Student: Which surface does this minibinder cover on the DUF5678 domain-containing protein from Chloroflexota?

Target: MEKQVTLTVPDKLYKRAQRIAKMRRQNVADILLDAIVLDEEENRDAKQTAVDREEAAWLRLHPWLWEHYPGQYVAIYGGELIDHDNDQITLYERIRKRYPNEFVWIAQVKAAPLEEYVIRSPRLVEDF

Starting binder: NDYEIRIRKLGNDAPPNDDYAKHQPFKVSIYFPDGIVIDILLEVLVSKDGEITIEIISIRIRRQ

The predicted pose of the binder on its target:
């Protein structure tokens, strides 16, 4: 079931959408809807990229973190150590205030940097 | 037709709050023999009553 919505659009945005609509031989409403769909796809891709970046930084920094902050909780953002605390909740609350819409890697510094489980499918070497 | 699943606990980006007892992100990677890999970014949420909810955040398909 379709819903109808009326939007007030800033003049600069409307004129940009008009230029694109003219080039594509589409109406402005279609251009605006397409932009929303592309933004959602870019947001999902950006989330994966952010996770990959902070994970890589965590792994790269871990030997140093183990030496200097064993047992502490650390926060990694933008590929860098940005904060740490002995108290997990205090660190998380500080980070959530500063970065409410971002992925921040927050983890306790343990001897092993990864907690990973590997499952292999069984080979079917026998039949009933 | 062997495949391998790797489940990696990620750094937790969401603090405990009044609504959830635990909020833990994972990356699940499924490696297929042909070199295709499916990466699933998900979060496991445990309520204070012990109910478990799994939210899939994104799925990526890549070649190893």
């Amino acid at each position: 079931m379709e819903k109808q919505v009326t939007l007030t659009v800033p003049d600069k945005l409307y004129k940009r959408a008009q230029r694109i609509a003219k080039m594509r031989r589409q109406n402005v409403a279609d251009i605006l809807l397409d932009a929303i769909v592309l933004d959602e796809e870019e947001n999902r891709d950006a989330k994966q990229t952010a996770v990959d970046r902070e994970e890589a930084a965590w792994l790269r920094l871990h030997p140093w973190l183990w030496e200097h902050y064993p047992g502490q909780y650390v926060a990694i953002y933008g590929g860098e150590l940005i904060d740490h605390d002995n108290d997990q909740i205090t660190l998380y609350e500080r980070i959530r205030k500063r970065y409410p819409n971002e992925f921040v890697w927050i983890a306790q510094v343990k001897a092993a940097p990864l907690e990973e489980y590997v499952i292999r499918s069984p080979r079917l070497v026998e039949d009933f | 037709n062997d495949y391998e699943i790797r489940i990696r606990k990620l750094g937790n980006d969401a603090p405990p709050n009044d609504d959830y007892a635990k909020h833990q992100p994972f990356k699940v990677s499924i490696y297929f023999p042909d070199g295709i890999v499916i990466d699933i970014l998900l979060e496991v949420l445990v309520s204070k009553d012990g109910e478990i909810t799994i939210e899939i955040i994104s799925i990526r398909i890549r070649r190893q």

Tutor: The binder's first strand pairs with the target strand running from E115 to R120. The following loop reaches target W105, I106 and Y92, while other strands cover a target helix bearing Q48, V51, D52 and E55. All structures and binding effects here are computed, not measured.

Student: The first mutant has N to Q at position 1, D to E at position 2 and K to H at position 27. What happens?

Tutor: Binder N1 and D2 graze target S121, and binder K27 forms salt bridges with target D52 and E55. Predicted affinity holds steady, so the starting design stays. H27 loses those bridges, but binder E43 gains one with target K47, possibly compensating.

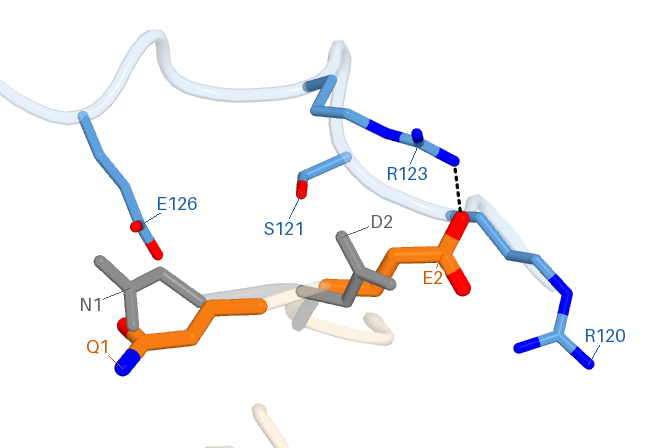
Positions 1 (N to Q) and 2 (D to E) near target R120, S121, R123 and E126, with the old binder overlaid on the new pose, old side chains gray, new ones orange and target residues blue. In every panel, a dashed line is a polar contact in that particular model; the discussion ignores those that don't recur across predictions.

Student: What about I to V at position 57?

Tutor: The isoleucine brushes target R44 and K47. The calculation shows no preference, and the edit is dropped. Valine brushes the same pair, so the missing methyl probably contributes little.

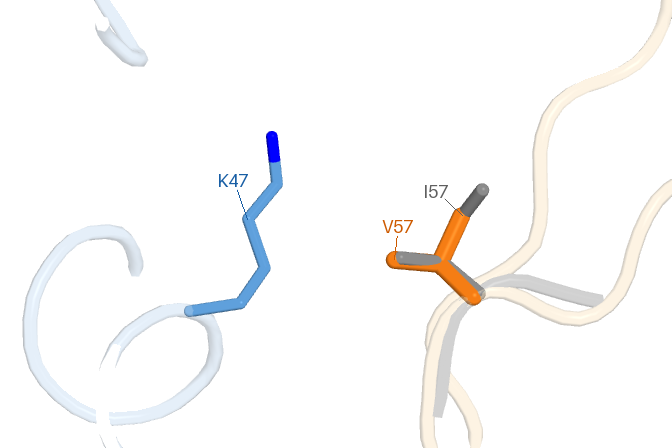
I to V at position 57, near target K47.

Student: And G to P at position 11?

Tutor: This loop glycine lightly touches target F103 and W105 through A107. Predicted affinity falls. Proline packs against target W105 and I106, but binder N12 loses its backbone hydrogen bond to I106. The rigid ring probably bends the loop away from that pairing.

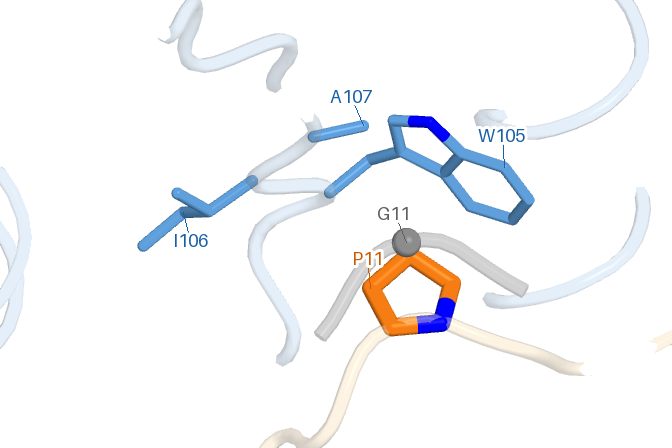
G to P at position 11, beside target W105, I106 and A107.

Student: How does N to L at position 1 fare?

Tutor: The asparagine only skims target S121. Predicted binding is about the same, so asparagine stays. Leucine also just skims S121, apparently finding nowhere to bury itself.

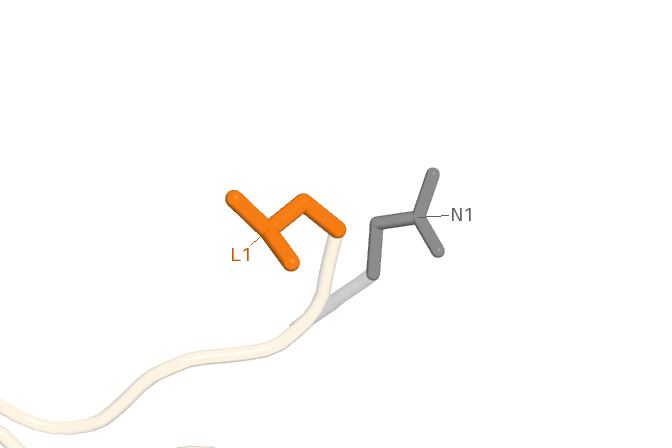
N to L at position 1, with no target residue close enough to draw.

Student: Take R to I at position 8, N to I at position 12 and E to T at position 55.

Tutor: Binder R8 bridges to target E55 and E116 and lies against L114. Binder N12 bonds to target I106 through its backbone, and the binder's own E55 has no steady partner. The mutant comes out far behind in the prediction. No reliable binding arrangement emerges, so the contacts cannot identify a culprit.

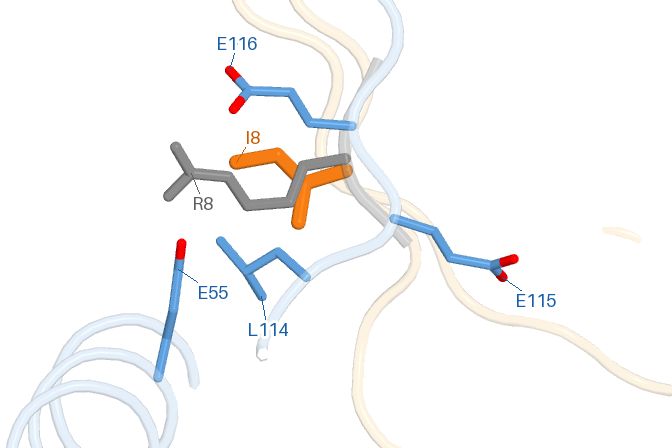
R to I at position 8, with target E55, L114, E115 and E116.

Student: What of L to F at position 10, L to V at position 41 and R to K at position 60?

Tutor: Both leucines rest on target V51, with binder L10 also on target W105. Binder R60 lies against target Q48 and bridges to D52. The predicted effect is strongly negative, and the binder's placement becomes uncertain. These edits preserve chemical class, so altered shape may be the trouble.

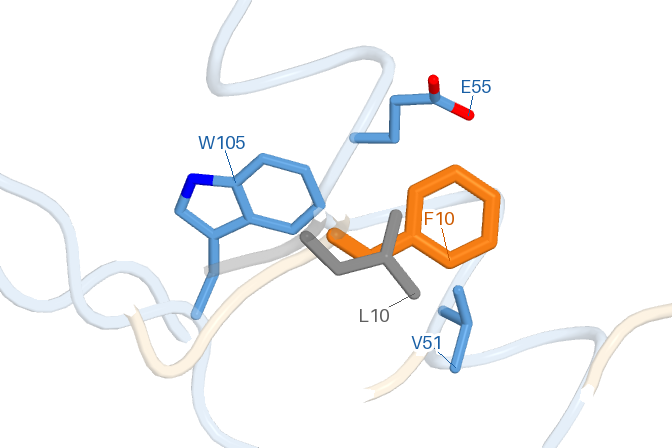
L to F at position 10, with target V51, E55 and W105.

Student: Suppose we take R to T at position 8, A to P at position 14 and P to F at position 25.

Tutor: Binder R8 has its bridges to target E55 and E116, binder A14 grazes target Y92, and binder P25 has no steady contact. Predicted affinity rises, making this the best design so far. T8 gives up the bridges but still packs against target L114 and E116. P14 nestles against target Y92, I95 and I106, and F25 covers target K47, V51 and F103. Binder N12, D13 and P15 gain hydrogen bonds to target Y92, V104 and R96, respectively. More buried nonpolar surface and a better-seated loop plausibly help, though no edit can be credited alone.

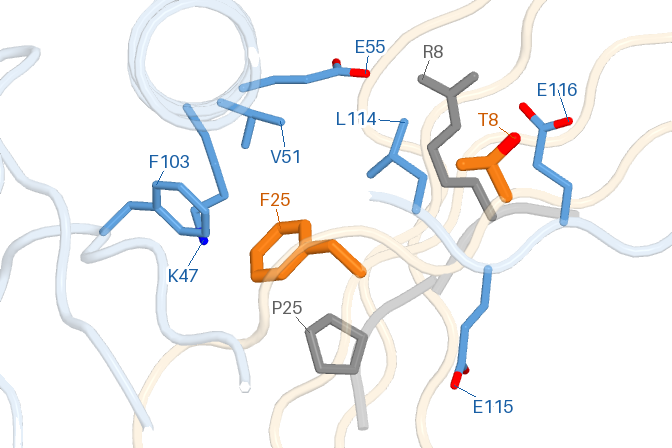
R to T at position 8 and P to F at position 25, with target K47, V51, E55, F103 and L114 through E116.

Student: On that background, what about I to F at position 5, L to A at position 10 and K to R at position 27?

Tutor: Binder I5 pairs with the backbone of target I119, binder L10 rests on target W105, and binder K27 bridges to target E55. The calculation strongly disfavors the mutant. Yet those contacts persist, and R27 adds a bridge to target D52. Alanine may bury too little, or phenylalanine may crowd the strand, but the contacts leave this unsettled.

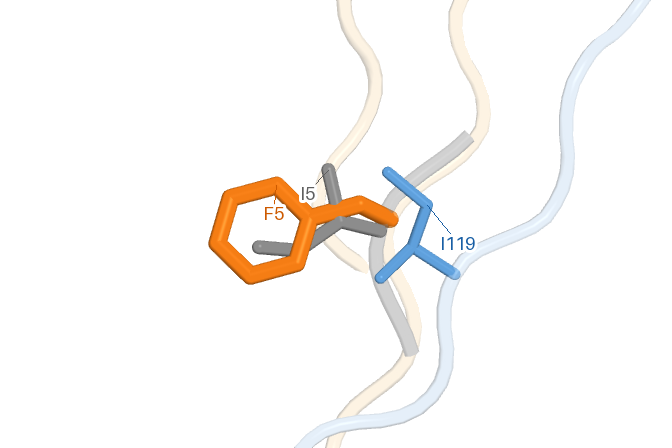
I to F at position 5, beside target I119.

Student: And Y to R at position 3?

Tutor: The tyrosine lies against target S121 and hydrogen-bonds to it. The mutant comes out level in the prediction and is not kept. Arginine retains just the backbone pairing, suggesting that the ring matters little.

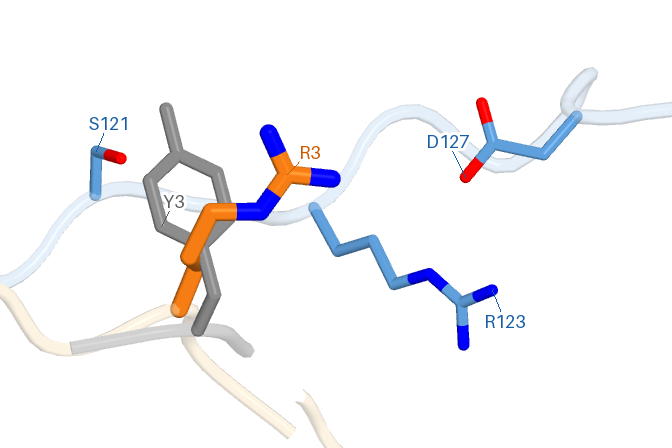
Y to R at position 3, with target S121, R123 and D127.

Student: Consider G to N at position 11, F to V at position 25 and L to D at position 41.

Tutor: Binder G11 skims target F103, W105 and I106. Binder F25 covers target K47, V51 and F103, and binder L41 sits on target Q48 and V51. The combination is predicted to diminish binding sharply. No trustworthy arrangement emerges, but shrinking one side chain and charging another over nonpolar V51 could well be costly.

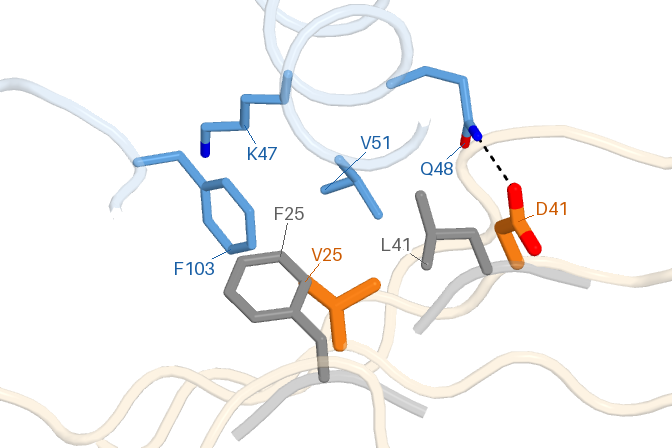
L to D at position 41 and F to V at position 25, with target K47, Q48, V51 and F103.

Student: How about I to A at position 5, R to Q at position 6 and I to V at position 56?

Tutor: Binder I5 pairs with target I119, binder R6 bridges to target E116 and lies on V118, and binder I56 grazes target R44. The predicted effect is negative. A5 keeps the pairing, while Q6 leaves V118 and offers E116 a neutral hydrogen bond. Lost charge attraction may contribute, as may alanine's weaker strand preference.

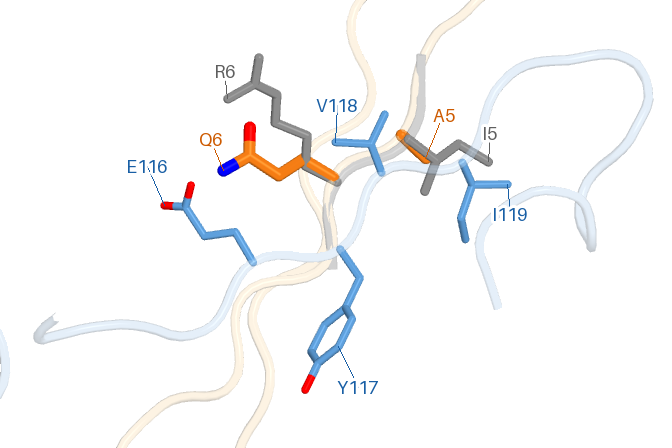
R to Q at position 6 and I to A at position 5, along target E116 through I119.

Student: What does E to D at position 4 do?

Tutor: The glutamate packs against target V118 and R120, forming a salt bridge with the latter. Predicted affinity is essentially unchanged, and glutamate stays. Aspartate leaves V118 but keeps the bridge, so either acid seems adequate.

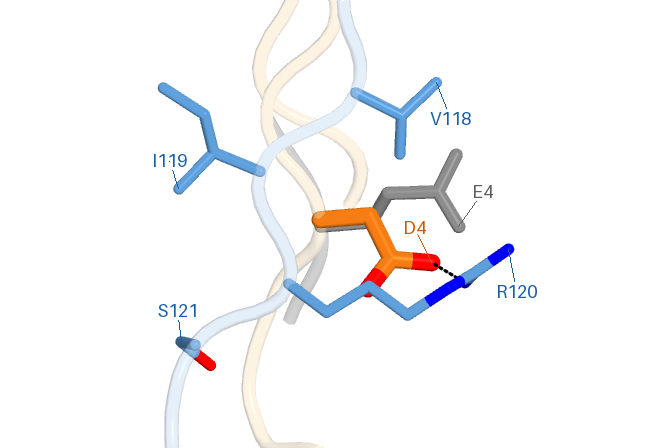
E to D at position 4, along target V118 through S121.

Student: Now take I to E at position 5, N to S at position 12 and I to F at position 56.

Tutor: Binder I5 pairs with target I119, binder N12 hydrogen-bonds to target Y92 and I106, and binder I56 skims target R44. Predicted affinity falls steeply. The hydrogen bonds survive, although S12 no longer packs against Y92 and binder I57 slips off R44. That hardly explains so large a drop. Every mutant replacing I5 so far trails in the prediction, hinting that its side chain matters, but each carries other edits.

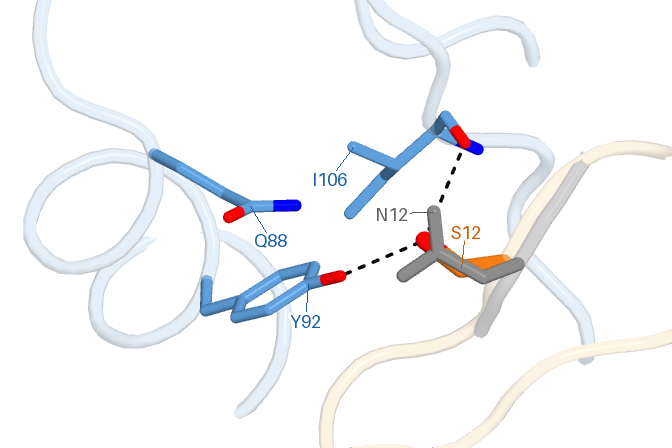
N to S at position 12, with target Q88, Y92 and I106.

Student: And D to N at position 13?

Tutor: The aspartate lies against target F103 and hydrogen-bonds to the backbone of V104. This edit is predicted to boost binding, and it joins the best design so far. Asparagine keeps both contacts and adds a bond to the backbone of target E102. Its amide can donate to a carbonyl, as a charged aspartate cannot, and it avoids repelling E102. That apparently outweighs losses elsewhere, including salt bridges from binder K9 and D18.

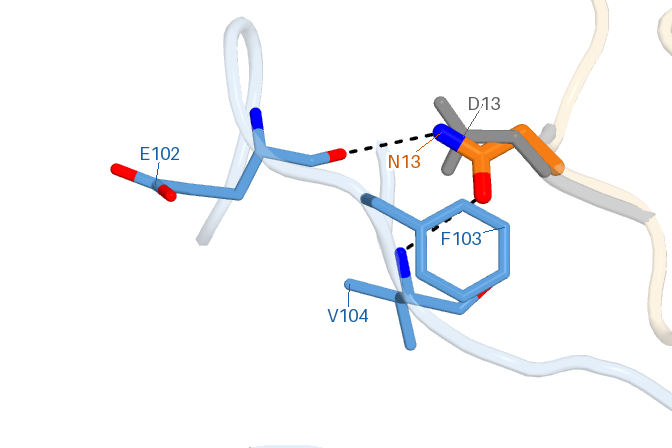
D to N at position 13, beside target E102, F103 and V104.

Student: From there, what about D to E at position 2?

Tutor: The aspartate brushes target S121 and P122. The predicted effect is neutral, so aspartate remains. Glutamate finds no steady partner, consistent with a loose chain end.

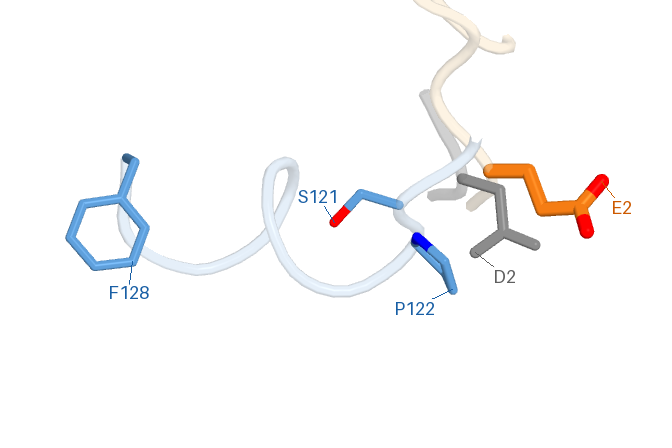
D to E at position 2, with target S121, P122 and F128.

Student: What happens with N to K at position 1, E to D at position 55 and I to R at position 57?

Tutor: Binder N1 has no steady contact, binder E55 now bridges to target R44, and binder I57 packs against target R44, K47 and Q48. The mutant is disfavored by the calculation. D55 loses the bridge, R57 puts positive charge beside target K47, and binder E43 loses its bridge to that lysine. A poorer charge match with this basic patch is the likely reason.

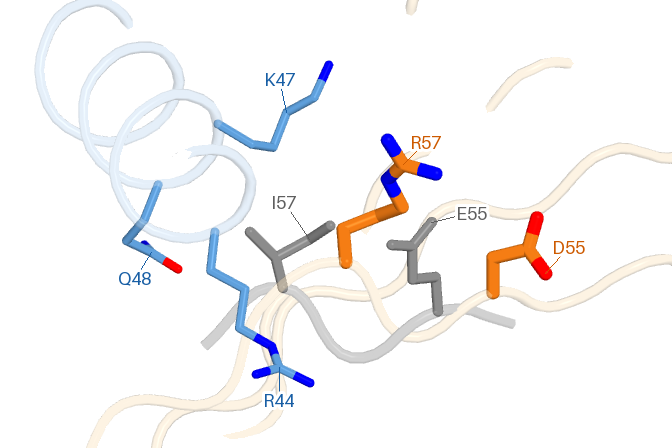
I to R at position 57 and E to D at position 55, with target R44, K47 and Q48.

Student: And Y to G at position 3?

Tutor: The tyrosine still lies against and bonds to target S121. Predicted affinity hardly moves, and tyrosine is retained. Glycine, like arginine, preserves the backbone pairing, which seems to be what counts.

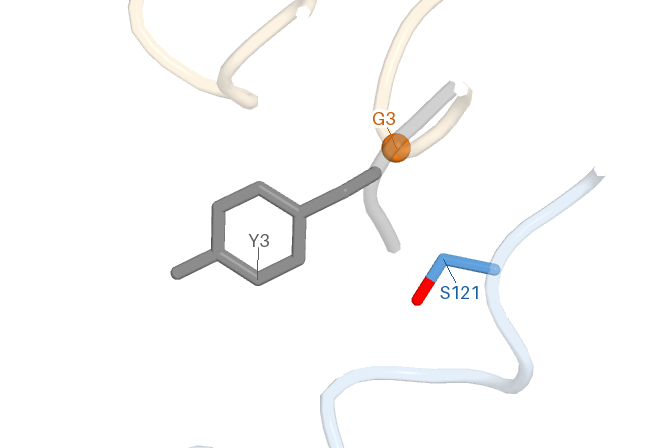
Y to G at position 3, beside target S121.

Student: What of P to S at position 16, L to Q at position 41 and I to L at position 57?

Tutor: Binder P16 grazes target R96, binder L41 covers target Q48 and V51, and binder I57 rests on target R44, K47 and Q48. This mutant lands far behind in the prediction. S16 has no steady contact, Q41 trades its packing for a hydrogen bond to target D52, and L57 packs only against K47, with a backbone bond to Q48. Thinner nonpolar cover on the helix may be responsible, though a loop loosened without its proline could contribute.

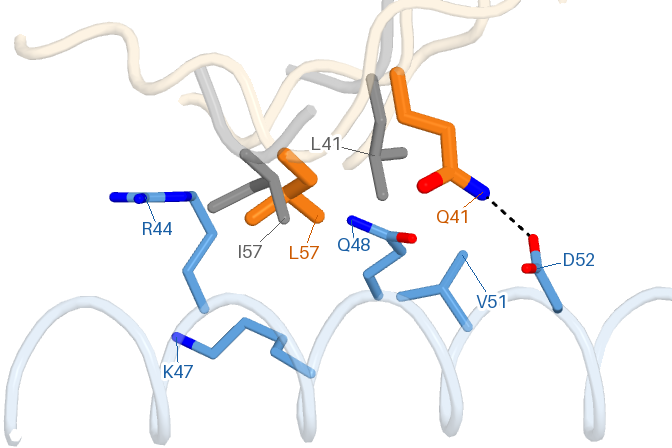
I to L at position 57 and L to Q at position 41, with target R44, K47, Q48, V51 and D52.

Student: Which design is best overall?

Tutor: The one carrying R to T at position 8, D to N at position 13, A to P at position 14 and P to F at position 25. It comes out far ahead of the start in the prediction, with a confidently modelled interface.

Final binder: NDYEIRITKLGNNPPPNDDYAKHQFFKVSIYFPDGIVIDILLEVLVSKDGEITIEIISIRIRRQ

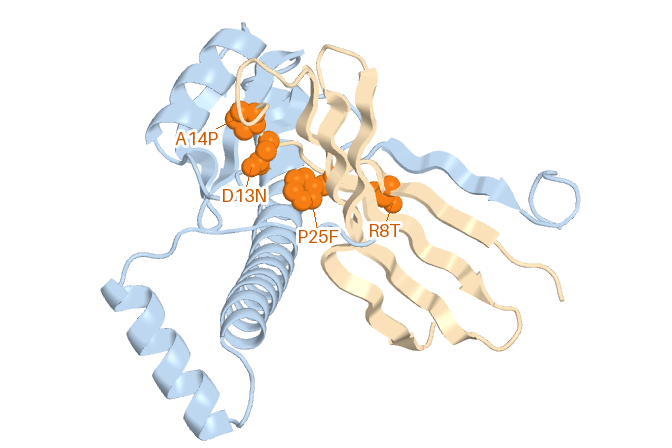
The final complex, with the target pale blue, the binder pale orange and side chains that differ from the start as orange spheres.

Student: So what does this target want from a binder?

Tutor: The predictions favor backbone pairing from binder positions 3, 5, 7 and 9 to target S121, I119, Y117 and E115, with an acid at 4 facing target R120 and probably arginine at 6 facing target E116. In the binder's loop, they favor glycine at 11, a backbone bond from 12 to target I106, asparagine at 13 and proline at 14 against target Y92.

They also favor nonpolar side chains at binder positions 10, 25, 41 and 57, covering target W105, F103, V51 and K47, with acids at 43 and 55 meeting target K47 and R44. Binder positions 1 to 3 tolerate varied side chains.

The predictions argue against proline at binder position 11. More tentatively, since those edits come in groups, they discourage replacing binder I5 or L10, putting a polar residue at 41, or placing positive charge at 57.